The binder, an antibody Fv, covers a surface of helices and loops on an acyl carrier protein from Paracoccaceae, where aspartates lie alongside hydrophobic side chains.

Target sequence: MLSAESIAELFSSVLGLDCDPDDSFFDLGGDSLSAVTLMTRLSALAGQPLPVSLLLDCQSPAELAAYLRSAPQVAGV

Starting design: VH: EVKLEESGGGLVQPGGSMKLSCAASGFPFSRYIMDWVRQSPEKGLEWVAEIPPKALGGAIHYAESVKGRFTVSRDDSKSSVYLQMNSLRAEDTGIYYCSGRPFRYWGQGTLVTVSA VL: QVVLTQSPGIMSASPGEKVTITCSASSSVFKMYWFQQKPGTSPKLWIYSTKKLASGVPARFRGSGSGTSYSLTISRMEAEDAATYYCQQRSSFTGTFGGGTKLEIK

Co-folded model of the target and the binder:
């Protein structure tokens, strides 16, 4: 499973600044274009589609990691 | 240069309605979450509502004190956000600001006075 | 809903004095944000993500804290620092603000 720390590294890559696991994407200056970039990459890493609107509800790496731990996996075909 | 300008405030009786507007320029408005925040001497700063960009989807959120009475909307072609206020109460009196997340961009505010 | 309590409500400080303003949360929050407001103007983002200074904020300002206890510190008070300071938390969906601390110069 993806950790909050590994998701924070992804935030840092997309935003171009150092992000902690409890930093909100939008509080660090994320916008809708960078949000789409982030969630496309996170979906690939998580191995499942994640809607970009999820970021509005789970704005930090810690919140996203907790969501991924508790969310049912889409079964492989 | 970023600019936010609120308008539409004034005096209104309790139970009345009023619509506030906020015109934005100098940044890519359609990409940003926009918020309304109000300020009064008794309560200080109080968040009122948020509206996310269309590209992100997601829900519009309201403070409990205004839910059911206030409606936020946006028109990205005019770089504008609106706050429709119905069933106004004395406690809604204050200066209303619009702000772009992460709250770095604030207007000068428009005064709403709800008084008989 | 998280309630933020700022202390003190009003304080005065002499030039050069160290100032500490506190913000207590009714339940644990991840990050604290601080705004400066002078009379007749809108609030300005001052400190974000607990410790990070907004652009143009003097280095004498410092943010610190975690959990339920956060603070804004001015190492040496200057006359231009006289203002009202608000803390804000942004957990989940909505932000809430503290009641403000009015800082006056002696």
């Amino acid at each position: 499973m993806l950790s909050a720390e590994s998701i924070a590294e992804l935030f840092s890559s997309v935003l171009g600044l150092d992000c902690d696991p409890d930093d909100s994407f939008f509080d660090l200056g994320g916008d809708s274009l960078s949000a789409v970039t982030l969630m496309t990459r996170l979906s690939a890493l998580a191995g499942q589609p994640l809607p970009v609107s999820l970021l509005l509800d789970c704005q930090s790496p810690a919140e996203l990691a907790a969501y991924l731990r508790s969310a049912p996996q889409v079964a492989g075909v | 240069e970023v600019k936010l300008e609120e308008s539409g405030g004034g005096l209104v009786q309790p139970g009345g309605s009023m619509k506030l507007s906020c015109a934005a320029s100098g940044f890519p408005f359609s990409r940003y979450i926009m918020d309304w925040v109000r300020q009064s001497p008794e309560k200080g700063l109080e968040w009122v509502a948020e509206i996310p960009p269309k590209a992100l989807g997601g829900a519009i959120h309201y403070a409990e004190s205004v839910k059911g009475r206030f409606t936020v909307s946006r028109d990205d072609s005019k770089s504008s956000v609106y706050l429709q206020m119905n069933s106004l109460r004395a406690e809604d009196t204050g200066i209303y600001y619009c702000s772009g997340r992460p709250f770095r961009y604030w207007g000068q505010g428009t005064l709403v006075t709800v008084s008989a | 809903q998280v309630v933020l309590t700022q202390s003190p409500g009003i304080m005065s400080a002499s030039p050069g004095e160290k100032v500490t303003i506190t913000c207590s949360a009714s339940s644990s929050v991840f990050k604290m944000y601080w705004f400066q407001q002078k009379p007749g103007t809108s609030p300005k983002l001052w400190i974000y993500s607990t410790k990070k200074l907004a652009s143009g904020v003097p280095a004498r300002f410092r943010g610190s804290g975690s959990g339920t206890s956060y603070s804004l510190t001015i190492s040496r008070m200057e006359a231009e620092d006289a203002a009202t300071y608000y803390c804000q938390q942004r957990s989940s969906f909505t932000g809430t603000f503290g009641g403000g601390t009015k800082l006056e110069i002696k």

Every structure and change in binding described here comes from computer prediction, not measurement. Numbering runs sequentially along each chain. Binder residues are marked VH or VL; unmarked residues are the target's. The baseline is the best design so far.

## Trial 1: VH 56

What does VH L56S do in CDR-H2? Computed binding goes down, and the starting design remains the baseline. The leucine rests against target F26, S32 and L56, whereas the serine variant cannot be placed reliably. A small polar side chain probably leaves this largely hydrophobic patch uncovered.

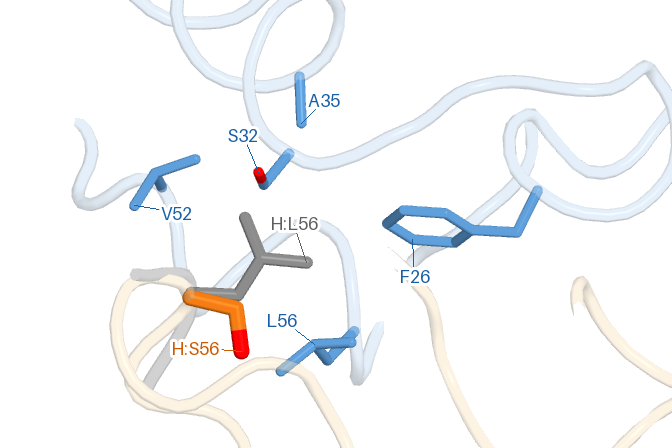
VH L56S, overlaid on the earlier pose, with the old side chain gray, the new one orange and target residues, including F26, S32 and L56, blue. These views use one predicted model apiece and draw its polar contacts as dashes; only those that persist from model to model count as bonds in the text.

## Trial 2: VH 102 and VL 49

How does VH P102A with VL S49I fare? The calculation favors the pair, which becomes the baseline. In CDR-L2, isoleucine trades serine's hydrogen bond to D23 for packing against D23, D27 and L28. In CDR-H3, alanine only grazes D27, where proline packed, but nearby VH R104 gains a hydrogen bond to the D27 backbone. Either replacement could be responsible.

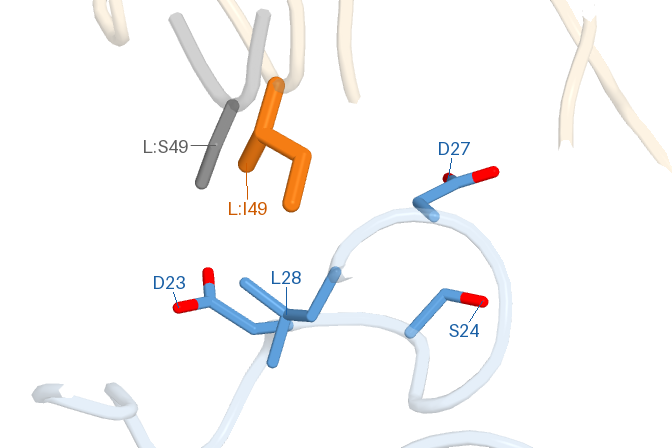
VL S49I beside target D23, D27 and L28.

## Trial 3: Four positions

What follows from VH A55L/L56F/R101K with VL F30K? Predicted affinity increases sharply, and all four are kept. VH L55 now packs against S32 and V36, while VH F56 adds A35 and V52 to the leucine's contacts. The lysines, like their predecessors, only brush G29 and D22. Fuller hydrophobic coverage by CDR-H2 is a plausible cause, though no replacement is isolated.

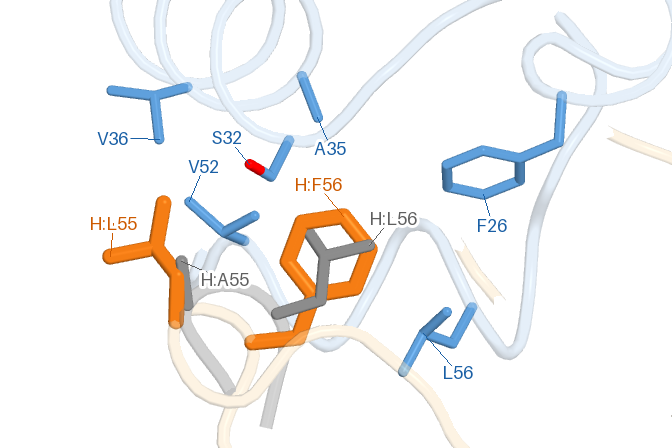
VH A55L/L56F with target F26, S32, A35, V36, V52 and L56.

## Trial 4: VL 93

Does VL F93L matter in CDR-L3? It is predicted to be tolerated, and the baseline stands. Phenylalanine lies against target L56 and D57, while leucine makes no lasting contact, suggesting that this packing contributes little.

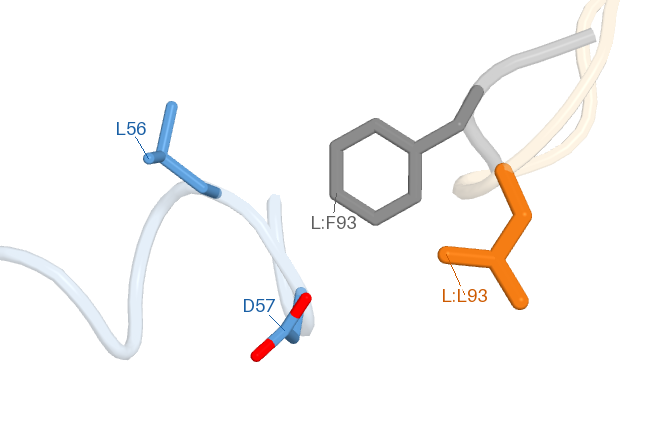
VL F93L near target L56 and D57.

## Trial 5: VH 52 and VL 92

What about VH P52F with VL S92K? Computed binding holds level, so neither is kept. Phenylalanine adds F26 to proline's contact with target L56. Lysine forms a hydrogen bond to the D57 backbone and a salt bridge with E63, where serine hardly reached the target. CDR-H2 meanwhile loses packing against S32 and V36, perhaps offsetting these gains.

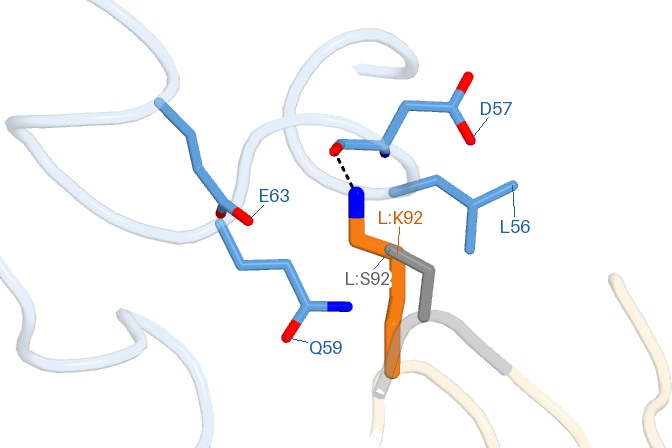
VL S92K with target D57 and E63.

## Trial 6: VH 30 and VL 30

How does the calculation treat VH S30T with VL K30E? It disfavors them, and both are dropped. Threonine, like serine, only skims S32. Glutamate puts negative charge near D22, and neighboring VL K31 loses its salt bridge with D23. Repulsion between CDR-L1 and this acidic loop is the likelier explanation.

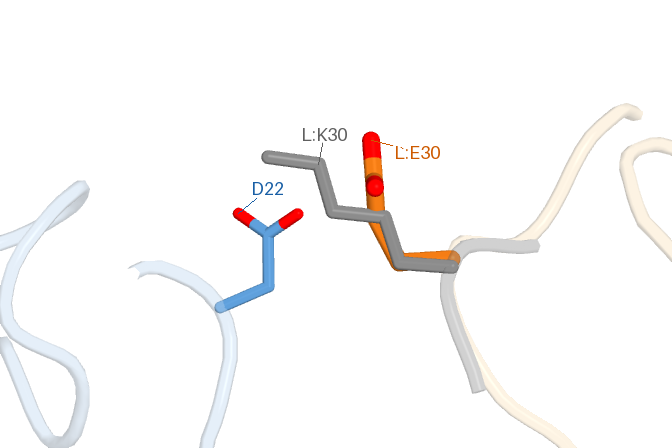
VL K30E next to target D22.

## Trial 7: VH 58 and 101

What happens with VH G58S/K101G? The modelled interface deteriorates greatly, and the baseline is retained. Slight contacts with target L56 and G29 disappear, and VH L55 leaves V36. These losses hardly explain so large a drop; removing a positive charge or loosening CDR-H3 with glycine may contribute.

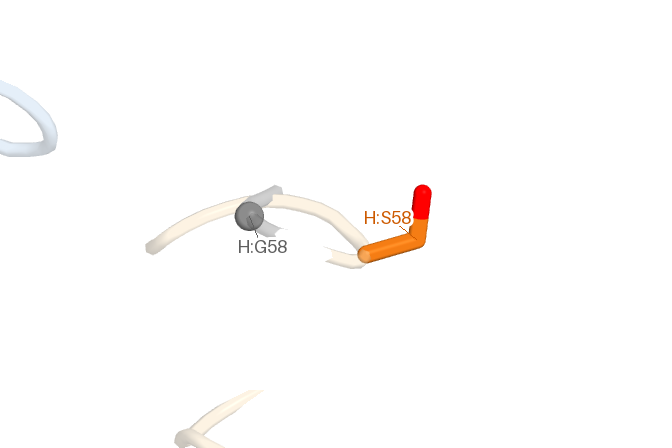
VH G58S, with the old binder overlaid on the new pose and no target residue close enough to draw.

## Trial 8: VH 31, 32 and 52

Where does VH R31Q/Y32N/P52F lead? Computed binding goes up, making this the baseline. In CDR-H1, glutamine gives up arginine's salt bridge with D31 but keeps the backbone-to-backbone hydrogen bond to S32 and adds another bond there. Asparagine largely loses tyrosine's contact with D31. VH F52 again spans target F26 and L56, yet it brought no net gain in trial 5, so its accompanying replacements seem to matter.

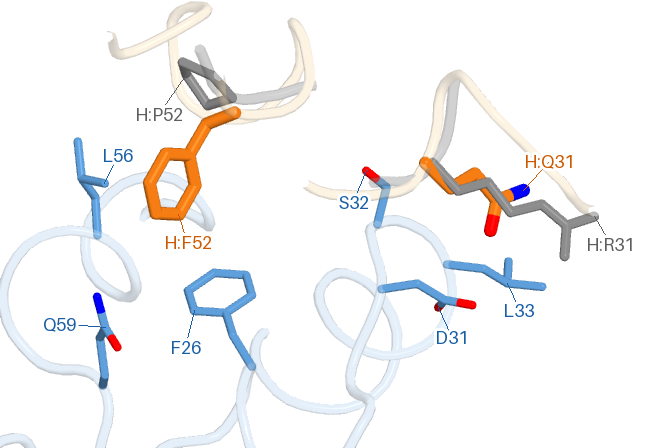
VH R31Q/P52F with target F26, D31, S32 and L56.

## Trial 9: Positions in both chains

What is the effect of VH S30H/I33E with VL K51Y/R90D? The set is predicted to be severely damaging and is discarded. VH E33 loses isoleucine's packing against F26, and VL D90 loses arginine's salt bridge with D27. VL Y51 replaces a salt bridge to D20 with a hydrogen bond, while VH H30 remains peripheral. The overall shift toward negative charge probably suits this acidic surface poorly.

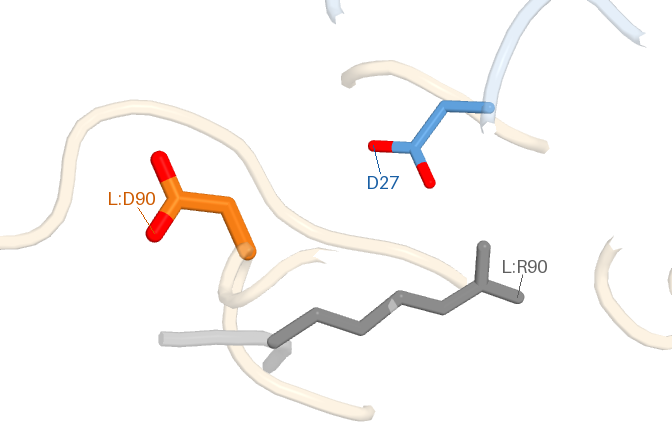
VL R90D beside target D27.

## Trial 10: VL 93 again

Does VL F93Y make a difference? Predicted affinity is essentially unchanged, as is the baseline. Tyrosine exchanges packing against target L56 for hydrogen bonds to that residue's backbone and to D57. Together with trial 4, this suggests a permissive position.

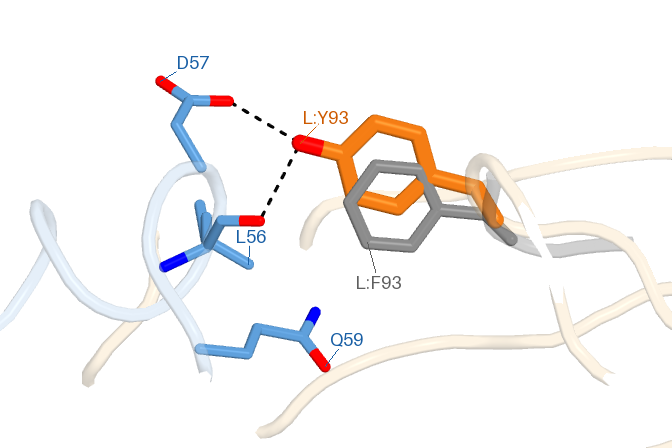
VL F93Y with target L56 and D57.

## Trial 11: VH 31 and 55, VL 33

How does VH Q31R/L55F with VL Y33K compare? Computed binding goes down steeply, and none is adopted. Arginine returns to D31 and L33 but loses glutamine's extra bond to S32; phenylalanine adds contact with V36. VL K33 replaces tyrosine's hydrogen bond and packing at D27 with a salt bridge, while VL R90 loses its own. Disturbing the arrangement around D27 may cost more than the new charge provides.

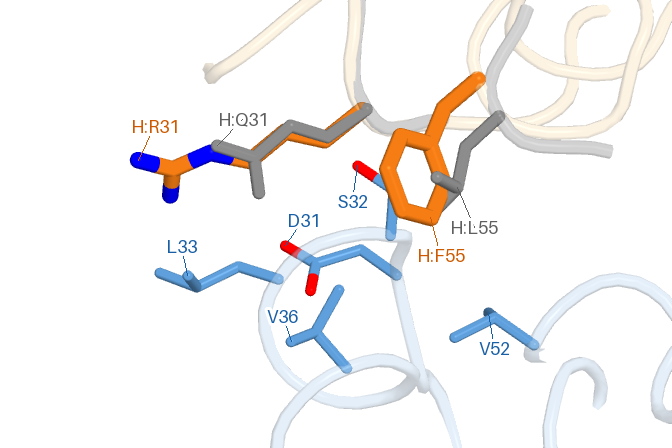
VH Q31R/L55F with target D31, S32, L33, V36 and V52.

## Trial 12: VH 58

What does VH G58Y bring to CDR-H2? The modelled interface improves, and tyrosine joins the baseline. Neither residue touches the target consistently, and VH F56 even loses packing against target A35 and L55. The contacts do not explain the gain.

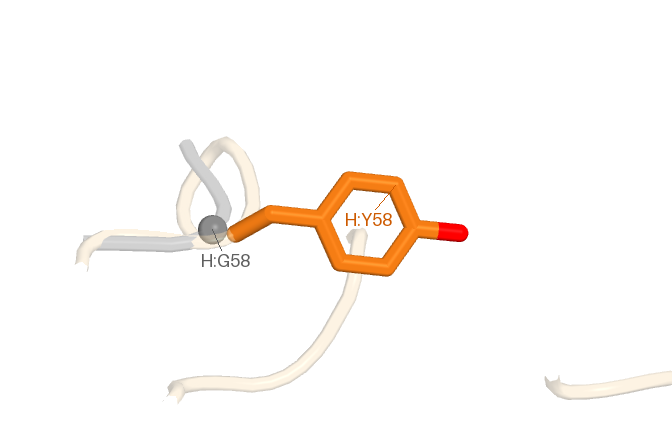
VH G58Y, with no target residue near enough to show.

## Trial 13: VH 31 and 56

What comes of VH Q31Y/F56I? Predicted affinity decreases, so the baseline stays. Tyrosine packs against D31 and L33 but lacks glutamine's extra hydrogen bond to S32. Isoleucine keeps F26 and V52 and picks up S32, yet no longer reaches target L56. Either the lost bond or the smaller hydrophobic side chain could account for the decline.

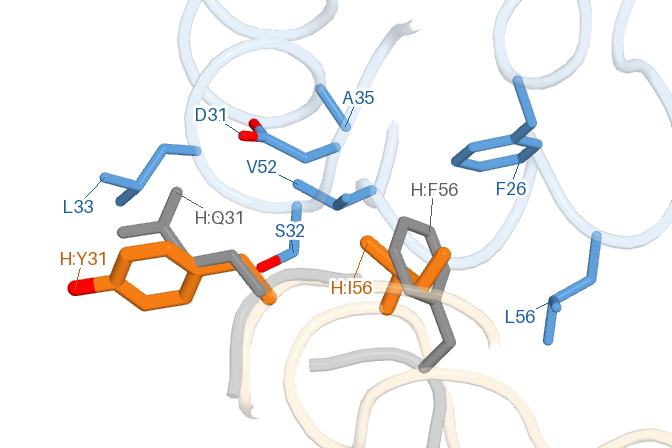
VH Q31Y/F56I with target F26, D31, S32, V52 and L56.

## Trial 14: CDR and framework positions

And VH F56M/K101L with VL Y48I/R90L? The calculation strongly disfavors the set, which is dropped. No reliable pose emerges, so new contacts cannot be read. The replacements remove the ring over F26, the lysine against G29, a framework tyrosine near L28 and the arginine paired with D27. Several losses may compound one another.

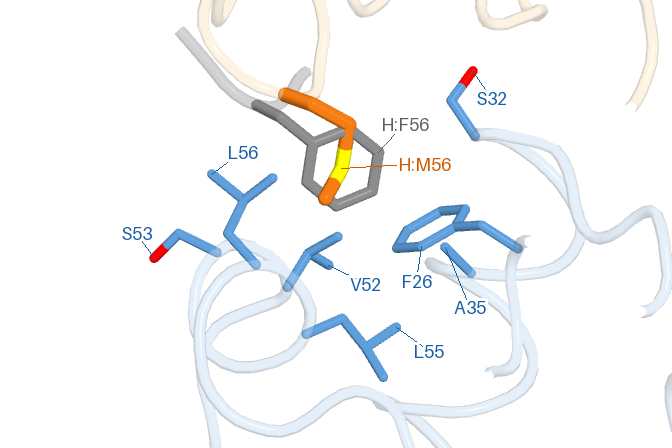
VH F56M with target F26, V52 and L56.

## Trial 15: VL 49 and 52

What changes with VL I49K/K52N? Computed binding stays about the same, and neither is carried forward. VL K49 forms salt bridges with D20 and D23 and takes over the bond to the D18 backbone from VL position 52, where asparagine loses contact. VH K101 gains a salt bridge with D31, but VH R104 and VL Y33 lose hydrogen bonds to D27. Gains and losses appear to cancel.

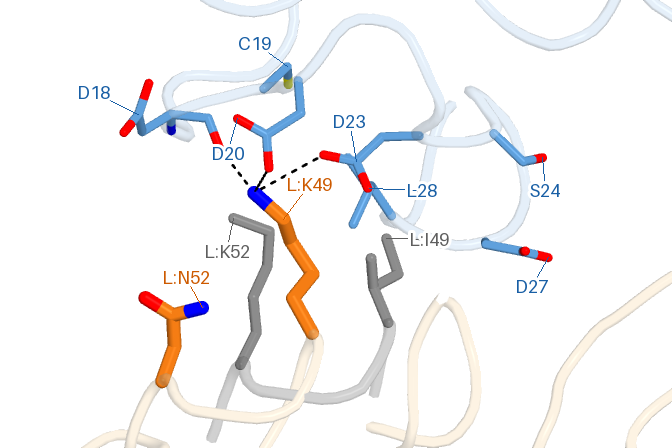
VL I49K/K52N with target D18, D20, D23 and L28.

## Trial 16: VL 49 and 95

How does VL I49S/G95K turn out? It is predicted to be advantageous and becomes the baseline. The restored serine trades isoleucine's packing for its original hydrogen bond to D23, while VL K30, VL K31 and VL Y48 settle against D22, D23 and L28, respectively. VL K95, like glycine, makes no stable contact, though its charge might help from a distance. Their contributions cannot be separated.

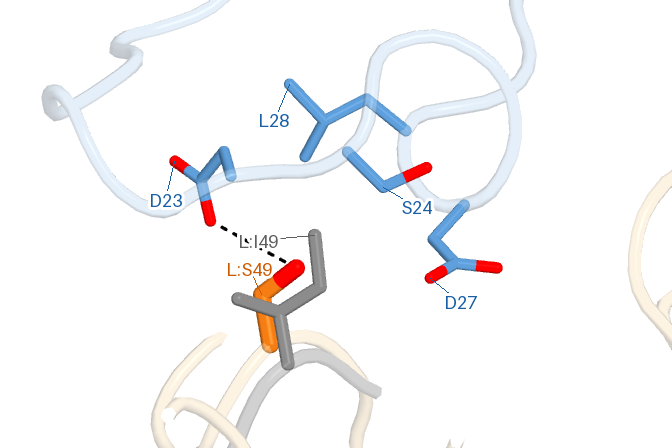
VL I49S beside target D23, D27 and L28.

## What this target wants

The design from trial 16 is the best overall, with a confidently modelled interface and predicted binding far above that of the start.

Final design: VH: EVKLEESGGGLVQPGGSMKLSCAASGFPFSQNIMDWVRQSPEKGLEWVAEIFPKLFGYAIHYAESVKGRFTVSRDDSKSSVYLQMNSLRAEDTGIYYCSGKAFRYWGQGTLVTVSA VL: QVVLTQSPGIMSASPGEKVTITCSASSSVKKMYWFQQKPGTSPKLWIYSTKKLASGVPARFRGSGSGTSYSLTISRMEAEDAATYYCQQRSSFTKTFGGGTKLEIK

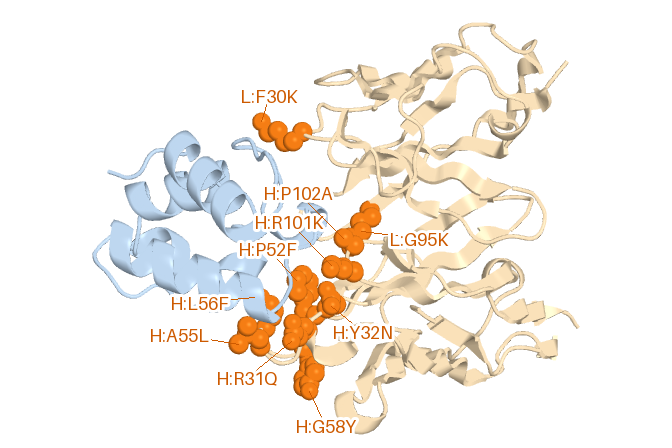
The final complex, with the target pale blue, the binder pale orange and side chains that differ from the start as orange spheres.

The predictions favor substantial hydrophobic side chains over target F26, V52 and L56, supplied by VH I33, VH F52, VH L55 and VH F56. Beside them, VH Q31 hydrogen-bonds to S32. Tyrosine is favored over glycine at VH 58, for reasons that remain unclear.

On the acidic side, the favored designs offer positive charges and hydrogen-bond donors. VL R90, VL Y33 and VH R104 hold D27; VL K31 pairs with D20 and D23; VL S49 bonds to D23 and VL K52 to the D18 backbone. VL K30 and VH K101 lie against D22 and G29. Extra salt bridges alone do not ensure a predicted gain, and VL 93 accepts phenylalanine, leucine or tyrosine.

The calculations argue against a small polar residue at VH 56, negative charge near the aspartates, and replacing VH K101 or the partners of D27, although only the first of these rests on a single replacement.